# Designing a minibinder for a pyridoxamine 5'-phosphate oxidase family protein

The target is a pyridoxamine 5'-phosphate oxidase family protein from *Parenemella sanctibonifatiensis*.

Target sequence: MSQTHTRAEESGRFEQLPADECWLLLEQSAVARLAYVLAGRLELLPVTFRTYEGDGVRGLVFRTAASTRLAGLVEPTDAVVELDELDPDTATGWSVVARVRTGPAPDGVELPQPWAPGQRDVCIGLQVTSISGRIVSAPQQS

Starting binder: SKKEKIEALIRIMMRRLELAGVDQSSPAFQAALDELRNAAGNPEGMKKAVEKMKKAGLTEDERKKVGRIASKWLKKLLKVV

The two are predicted to dock like this:
Amino acid sequence: MSQTHTRAEESGRFEQLPADECWLLLEQSAVARLAYVLAGRLELLPVTFRTYEGDGVRGLVFRTAASTRLAGLVEPTDAVVELDELDPDTATGWSVVARVRTGPAPDGVELPQPWAPGQRDVCIGLQVTSISGRIVSAPQQS
Amino acid sequence: SKKEKIEALIRIMMRRLELAGVDQSSPAFQAALDELRNAAGNPEGMKKAVEKMKKAGLTEDERKKVGRIASKWLKKLLKVV
Repeated sequence: MSQTHTRAEESGRFEQLPADECWLLLEQSAVARLAYVLAGRLELLPVTFRTYEGDGVRGLVFRTAASTRLAGLVEPTDAVVELDELDPDTATGWSVVARVRTGPAPDGVELPQPWAPGQRDVCIGLQVTSISGRIVSAPQQS
Repeated sequence: SKKEKIEALIRIMMRRLELAGVDQSSPAFQAALDELRNAAGNPEGMKKAVEKMKKAGLTEDERKKVGRIASKWLKKLLKVV
């Protein structure tokens, strides 16, 4: 019956991540979900990415074939990136959401080595305009 | 730097363990965390520290949670090296 000060601990919990820790989690990851609107259609799909940073600008970069709809993101538009790790065994996880402006990849950014010659690939840059993250847990029972 | 990234990853792990309900306050657990920090850049040292952390006088439920979370974090730490 005495459940006074632990009542908040019995509900779901989360903790905000500072921006630097969000970036570290992105650097440790390779795949994110990209959401964007093109021609009035909301699209969502996974992209393999790397982070970049230079001269006060931070973002993500990925490669796509010129024939894909993703290649149209060389034209600037707003988009959202999300990634997470959720573990049902511990009932905890984290998620990071970044709002981005799309465009061509910046010159000189480090890209993953392509399996085929990368000279024909379209490189998309995602300049981050805001980033947030959280560590979450489900309520503890008992 | 690699050391700074490792320290930040350890801090994120510690907050995740706290949210999972793991009591990290015991001297044995804190000693294992310090060993992990001091082993930064040494894969064998980091692995040994994580194994000590799993054995640090925890309840059975806490040991399972530490095992899951710390093993995943060890993989992240090894990628920094």

Nothing here is measured; every structure and outcome is a computed prediction.

## Variant 1

Q: The binder takes tyrosine in place of Arg16 (helix 1) and arginine in place of Val80 (helix 4). Arg16 hydrogen-bonds to target Thr92 and packs against Ile135; Val80 grazes target Gln28. Would this variant beat the incumbent, the best design so far?

A: Probably not; it is predicted to fall short. Tyr16 lies along target Thr92, Gly93, Trp94 and Ile135 and bonds to Trp94's backbone, while Arg80 pairs with target Glu27. These additions may not repay the lost Thr92 hydrogen bonds.

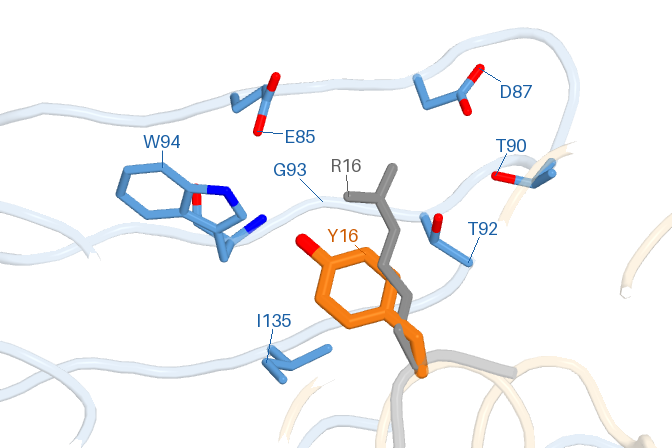
Tyrosine in place of Arg16 near target Thr92 and Trp94, with old side chains gray, new ones orange and target residues blue. Only one of the repeated predictions is pictured each time, with dashes for its possible hydrogen bonds; some don't hold up in repeat predictions, and the text doesn't count them.

## Variant 2

Q: Helix 1 takes asparagine in place of Ile12, which packs against target Glu21 and Leu25, and isoleucine in place of Ala20, which skims target Thr92. What is the impact on binding strength?

A: Predicted strength drops sharply, and no reliable bound arrangement emerges. Polar asparagine probably suits the greasy Leu25 surface poorly, though Ile20 may also crowd the interface.

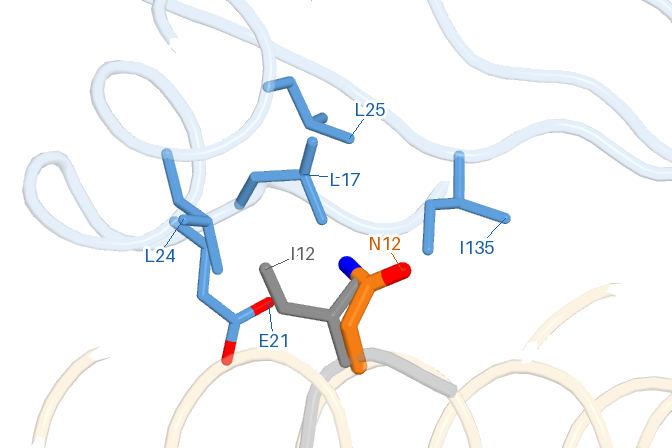
Asparagine in place of Ile12, by target Glu21 and Leu25.

## Variant 3

Q: Helix 1 takes isoleucine in place of Arg15 and phenylalanine in place of Leu19. Arg15 touches target Glu15 and pairs with Glu21; Leu19 rests on target Arg13 and Ile135. Does this raise, lower or preserve binding?

A: It raises predicted binding greatly, and both substitutions carry forward. Ile15 packs against target Glu15 and Ile135, while Phe19 spans two target strands, Arg13 to Glu15 and Ile135 to Ser137. Binder Ile12 now reaches Ile135 too. A larger hydrophobic cluster likely outweighs the lost salt bridge, although neither substitution is tested alone.

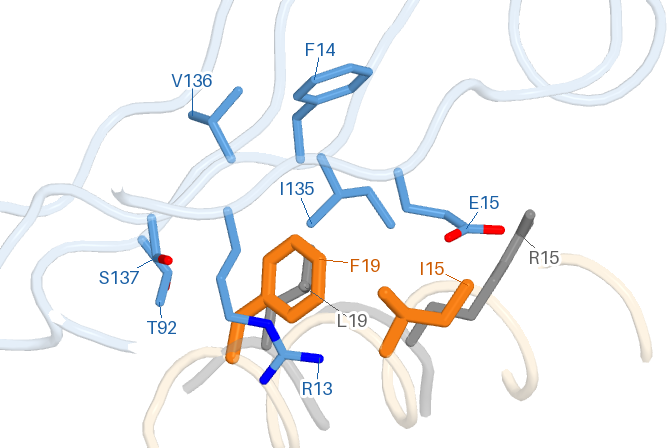
Phenylalanine in place of Leu19 and isoleucine in place of Arg15, by target Glu15 and Ile135.

## Variant 4

Q: The binder takes valine in place of Ile12, which touches target Glu21, Leu25 and Ile135, and leucine in place of Glu18, which pairs with target Arg13. Does this reduce binding?

A: Yes, the predicted loss is large, with no trustworthy placement on the target. Shorter valine may leave a gap in the cluster, and leucine cannot form a salt bridge. Either could be responsible.

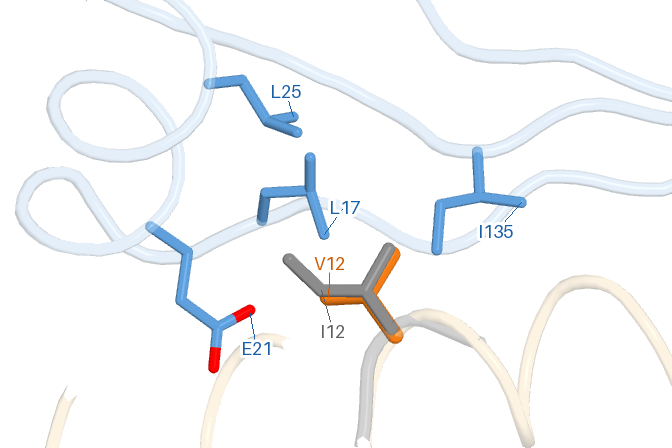
Valine in place of Ile12, overlaid on the incumbent's pose near target Leu25 and Ile135.

## Variant 5

Q: Helix 1 takes proline in place of Ala8, which touches target Glu21, and glutamate in place of Phe19, which covers the strands around target Ile135. Would this beat the incumbent?

A: Probably not; it is predicted to fall far short, and its position on the target is uncertain. Proline tends to break helices, and glutamate would bring charge into a hydrophobic contact beside target Glu15.

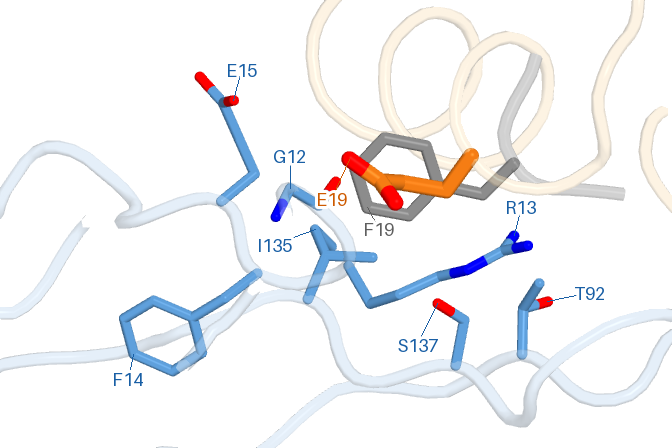
Glutamate in place of Phe19, by target Glu15 and Ile135.

## Variant 6

Q: The binder takes methionine in place of Arg11, which pairs with target Glu21, and isoleucine in place of Arg16, which bonds to target Glu85 and Thr92. How does binding strength respond?

A: Predicted strength decreases. Met11 only brushes target Glu21, and Ile16 contacts just target Ile135. Neither side chain can replace arginine's salt bridges or hydrogen bonds, which probably explains the decline.

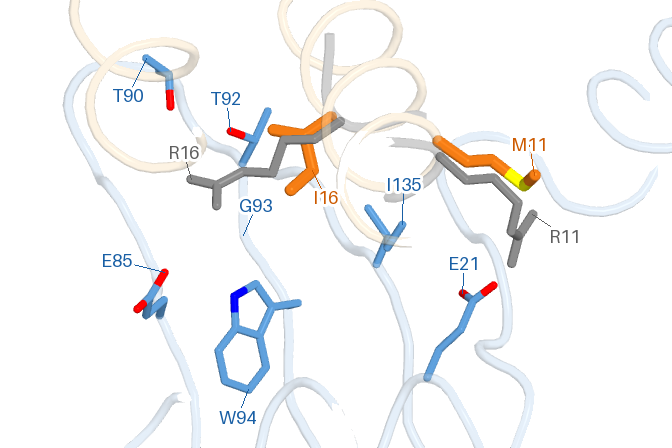
Isoleucine in place of Arg16 and methionine in place of Arg11, with target Thr92 and Glu21.

## Variant 7

Q: The binder takes glutamine in place of Phe19, which bridges two target strands, and phenylalanine in place of Trp73, a helix 4 residue grazing target Trp94. Is binding raised, lowered or preserved?

A: Predicted binding is lowered greatly. Gln19 retains only target Ile135 and Ser137, Phe73 makes no lasting contact, and binder Glu18 loses target Arg13. Weaker packing across the strands is a likely cause.

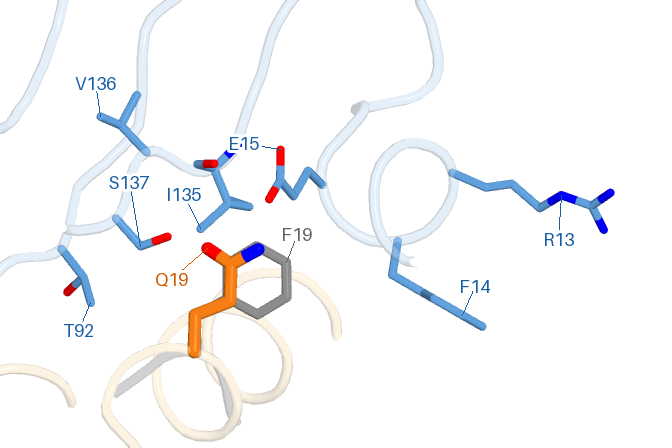
Glutamine in place of Phe19, by target Ile135 and Ser137.

## Variant 8

Q: The binder takes serine in place of Glu18, the partner of target Arg13, and tyrosine in place of Phe19, which lies across the strands beside it. Does binding weaken?

A: Yes, it is predicted to weaken. Tyr19 keeps the ring's contacts and hydrogen-bonds to the backbone of target Phe14 and Glu15. Ser18's backbone bonds to target Arg13, but the salt bridge is gone. That loss, or the cost of burying a hydroxyl, may outweigh the new bonds.

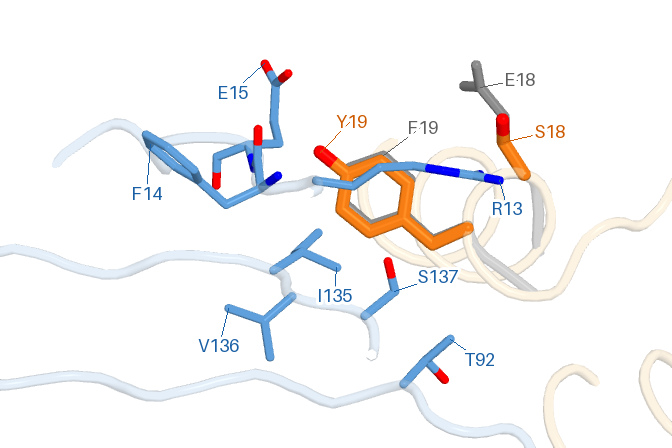
Tyrosine in place of Phe19 and serine in place of Glu18, by target Arg13, Phe14 and Glu15.

## Variant 9

Q: Helix 1 takes serine in place of Ala8, which touches target Glu21, and isoleucine in place of Met14, which has no lasting target contact. Would this beat the incumbent?

A: Most likely, yes; predicted binding improves, and both substitutions carry forward. Ser8 still touches target Glu21, and Ile14 stays clear of the target. The contacts do not explain the gain.

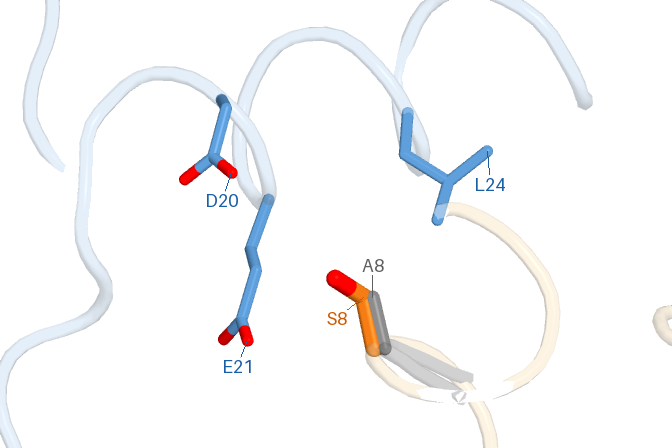
Serine in place of Ala8, by target Glu21.

## Variant 10

Q: The binder takes valine in place of Leu33, away from the interface in helix 2, and valine in place of Lys72, which pairs with target Glu85 from helix 4. What happens to binding strength?

A: Predicted strength is essentially unaffected, so the incumbent stays. Val33 makes no contact, and Val72 hardly reaches target Glu85. This salt bridge seems dispensable, perhaps because binder Lys76 can also pair with Glu85.

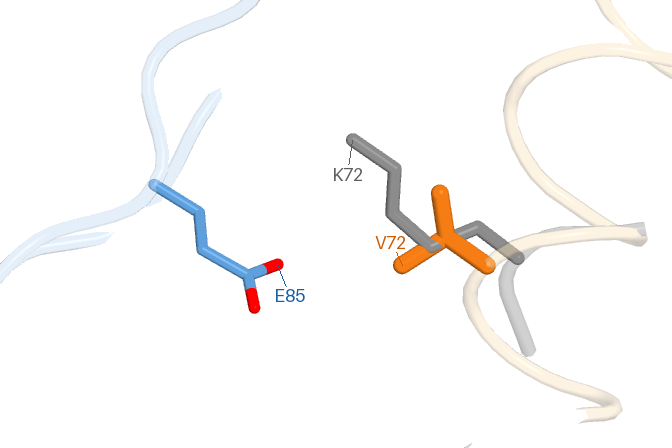
Valine in place of Lys72, by target Glu85.

## Variant 11

Q: The binder takes isoleucine in place of Arg11, which pairs with target Glu21, and serine in place of Ile69, which packs against target Thr90 from helix 4. Does this raise, lower or preserve binding?

A: It lowers predicted binding greatly, leaving no dependable model of the complex. Losing a charge pair on one helix and nonpolar packing on another may loosen both at once.

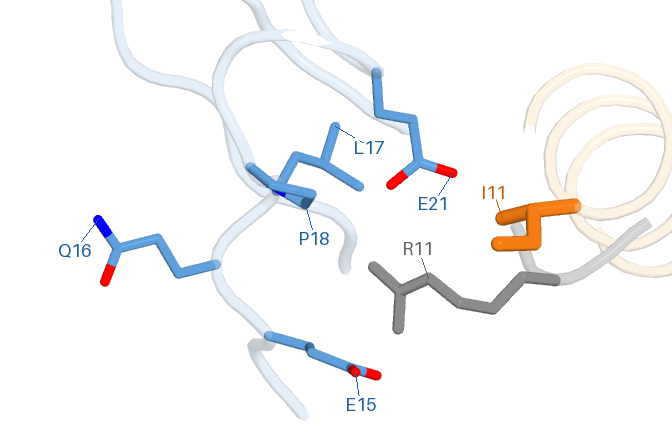
Isoleucine in place of Arg11, by target Pro18 and Glu21.

## Variant 12

Q: The binder takes glutamine in place of Arg16, which bonds to target Glu85 and Thr92, and aspartate in place of Gly57, a loop residue off the interface. Does this reduce binding?

A: No, predicted binding increases, and both substitutions carry forward. Gln16 keeps a hydrogen bond to target Thr92, which tyrosine and isoleucine lacked, and binder Trp73 settles against target Leu25 and Trp94. A shorter polar side chain may fit better here, though Asp57 could contribute indirectly.

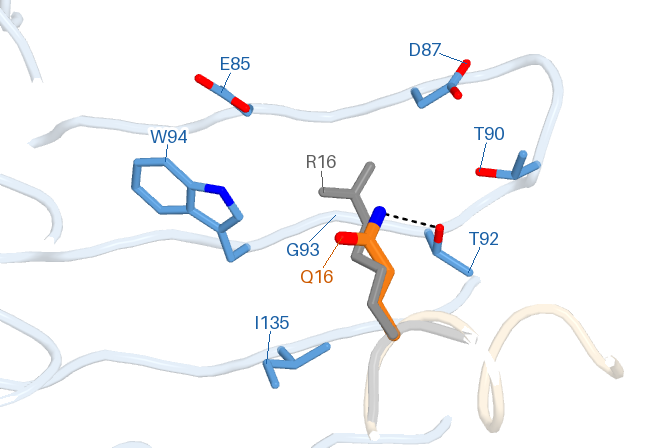
Glutamine in place of Arg16, by target Thr92 and Glu85.

## Variant 13

Q: The binder takes leucine in place of both Lys5 and Lys65. Lys5 touches target Leu24 and pairs with Glu27; Lys65 touches target Thr90. Would this beat the incumbent?

A: Probably not; it is expected to bind less well. The leucines keep the packing, but the Glu27 salt bridge disappears. Removing two positive charges probably also weakens attraction to this acidic surface.

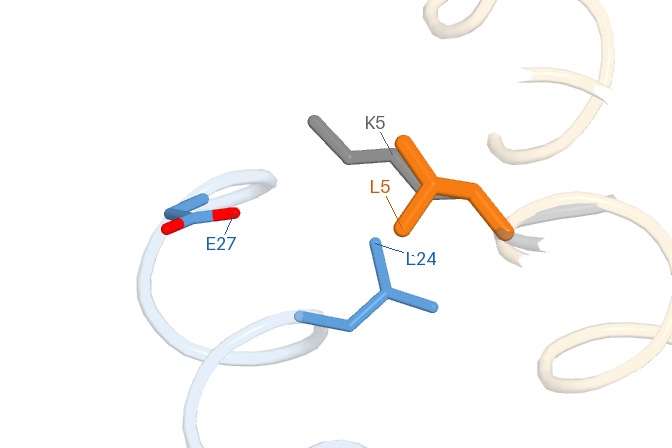
Leucine in place of Lys5, by target Leu24 and Glu27.

## Variant 14

Q: The binder takes proline in place of Ala20, which skims target Thr90 and Thr92, and threonine in place of Arg68, which pairs with target Asp87 and Asp89. What is the effect on binding strength?

A: Predicted strength decreases. Pro20 reaches target Ala138 and Gln140, but Thr68 loses contact, and binder Gln16 gives up its Thr92 hydrogen bond. The missing salt bridges and a proline-induced shift are both plausible causes.

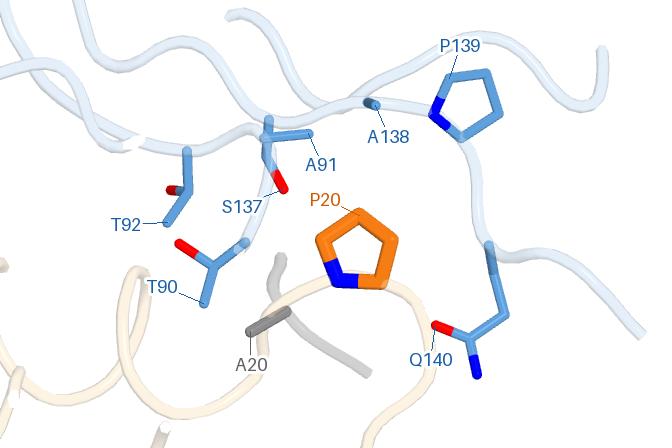
Proline in place of Ala20, by target Thr92, Ala138 and Gln140.

## Variant 15

Q: The binder takes leucine in place of Phe19, which spans the two target strands, and arginine in place of Lys79, which touches target Gln28. Is binding raised, lowered or preserved?

A: Predicted binding is roughly preserved, and the incumbent stays. Leu19 covers less but holds target Arg13, Ile135 and Val136, while Arg79 bonds to target Gln28's backbone. Hydrophobicity may matter more than a ring at position 19, unless Arg79 masks a loss.

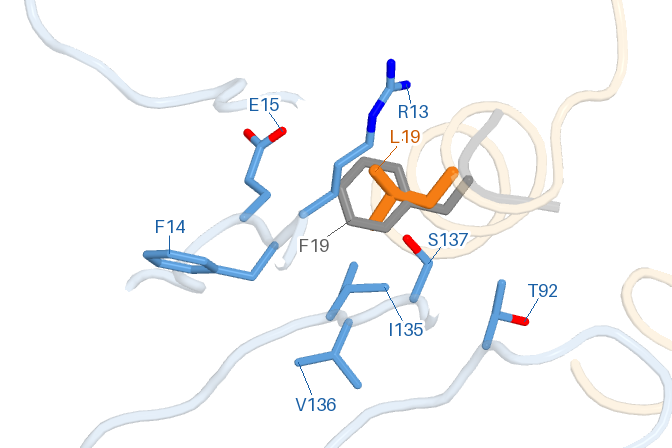
Leucine in place of Phe19, by target Arg13, Ile135 and Val136.

## Variant 16

Q: The binder takes tryptophan in place of Leu9, which packs against target Leu24, and histidine in place of Phe19, which covers the strands around target Ile135. Does binding weaken?

A: Yes, greatly, in the prediction. Trp9 adds target Gln28; His19 bonds to target Ser137 but loses Arg13 and Val136. Binder Ile12 also slips off target Leu25 and Ile135, suggesting that tryptophan's bulk or histidine's polarity disturbs the cluster.

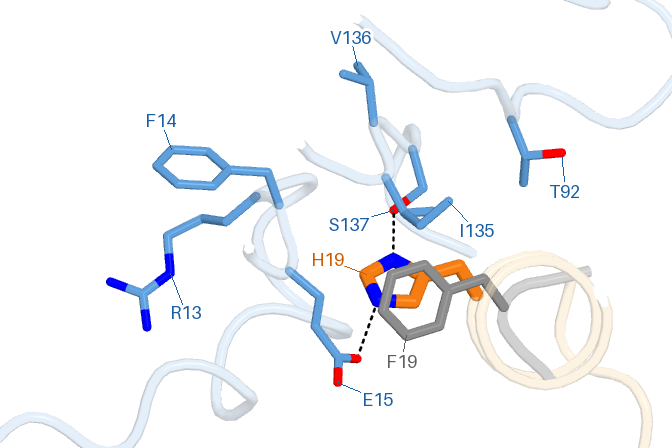
Histidine in place of Phe19, by target Ile135 and Ser137.

## Variant 17

Q: The binder takes asparagine in place of Leu9, which touches target Leu24, and glutamate in place of Ile12, which touches target Glu21, Leu25 and Ile135. Would this beat the incumbent?

A: Probably not; predicted binding is far weaker, with no convincing docked structure. Both substitutions put polar groups against target leucines, and Glu12 may also repel target Glu21.

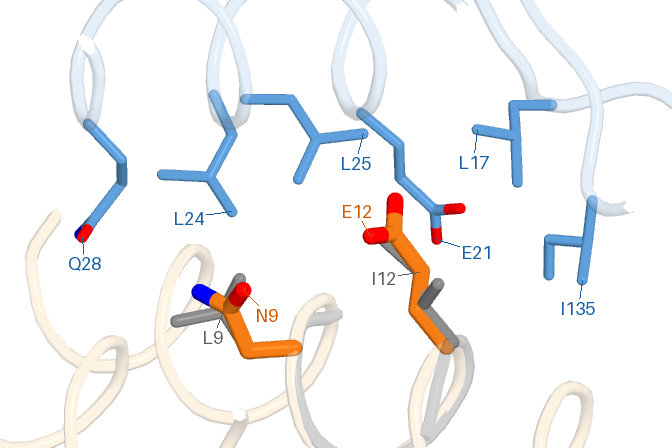
Glutamate in place of Ile12 and asparagine in place of Leu9, overlaid on the incumbent's pose near target Leu24 and Leu25.

## Variant 18

Q: The binder takes lysine in place of Ser8, which touches target Glu21, and phenylalanine in place of Leu9, which touches target Leu24. How does binding strength respond?

A: Predicted strength is about the same, so the incumbent stays. Lys8 pairs with target Asp20, and Phe9 extends to target Leu25 and Gln28. Binder Lys5 loses its salt bridge to target Glu27, possibly cancelling these gains.

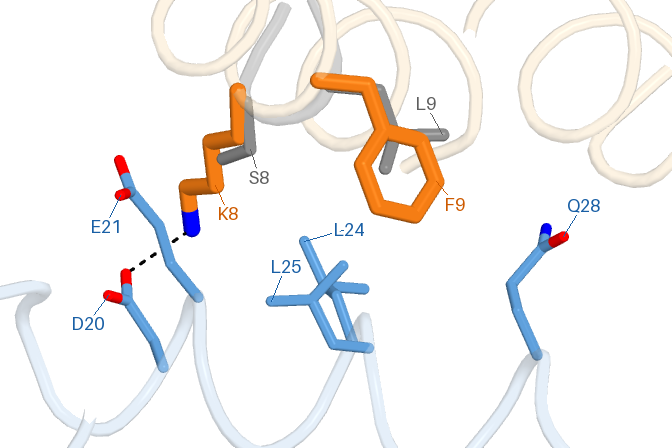
Lysine in place of Ser8 and phenylalanine in place of Leu9, by target Asp20 and Leu24.

## The final design and the target's preferences

The best design is variant 12, which has a confidently modelled interface and is predicted to bind far better than the start. It carries Ser8, Ile14, Ile15, Gln16, Phe19 and Asp57.

Final binder: SKKEKIESLIRIMIIQLEFAGVDQSSPAFQAALDELRNAAGNPEGMKKAVEKMKKADLTEDERKKVGRIASKWLKKLLKVV

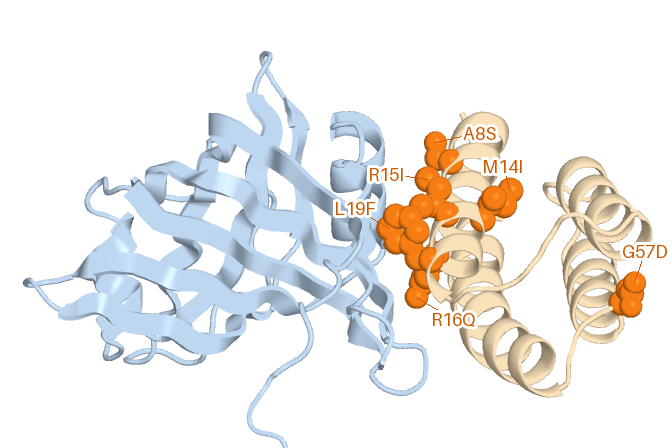
The final complex, with the target pale blue, the binder pale orange and side chains that differ from the start as orange spheres.

Because substitutions come in pairs, individual preferences are inferences. The predictions favor a hydrophobic stripe on binder helix 1: leucine or phenylalanine at 9 against target Leu24, isoleucine at 12 and 15 around target Ile135, and phenylalanine or perhaps leucine at 19 across the strands. Position 16 appears to need a hydrogen-bonding partner for target Thr92, such as glutamine. On helix 4, Ile69 packs against target Thr90, and Trp73 against target Leu25 and Trp94.

Around this core, the predictions favor complementary charges: binder Lys5, Arg11 and Arg68 facing target Glu27, Glu21 and the Asp87/Asp89 pair, and binder Glu18 facing target Arg13. They disfavor polar side chains at 9, 12 and 19, a shorter one at 12, proline in helix 1, and giving up these charge pairs for uncharged residues.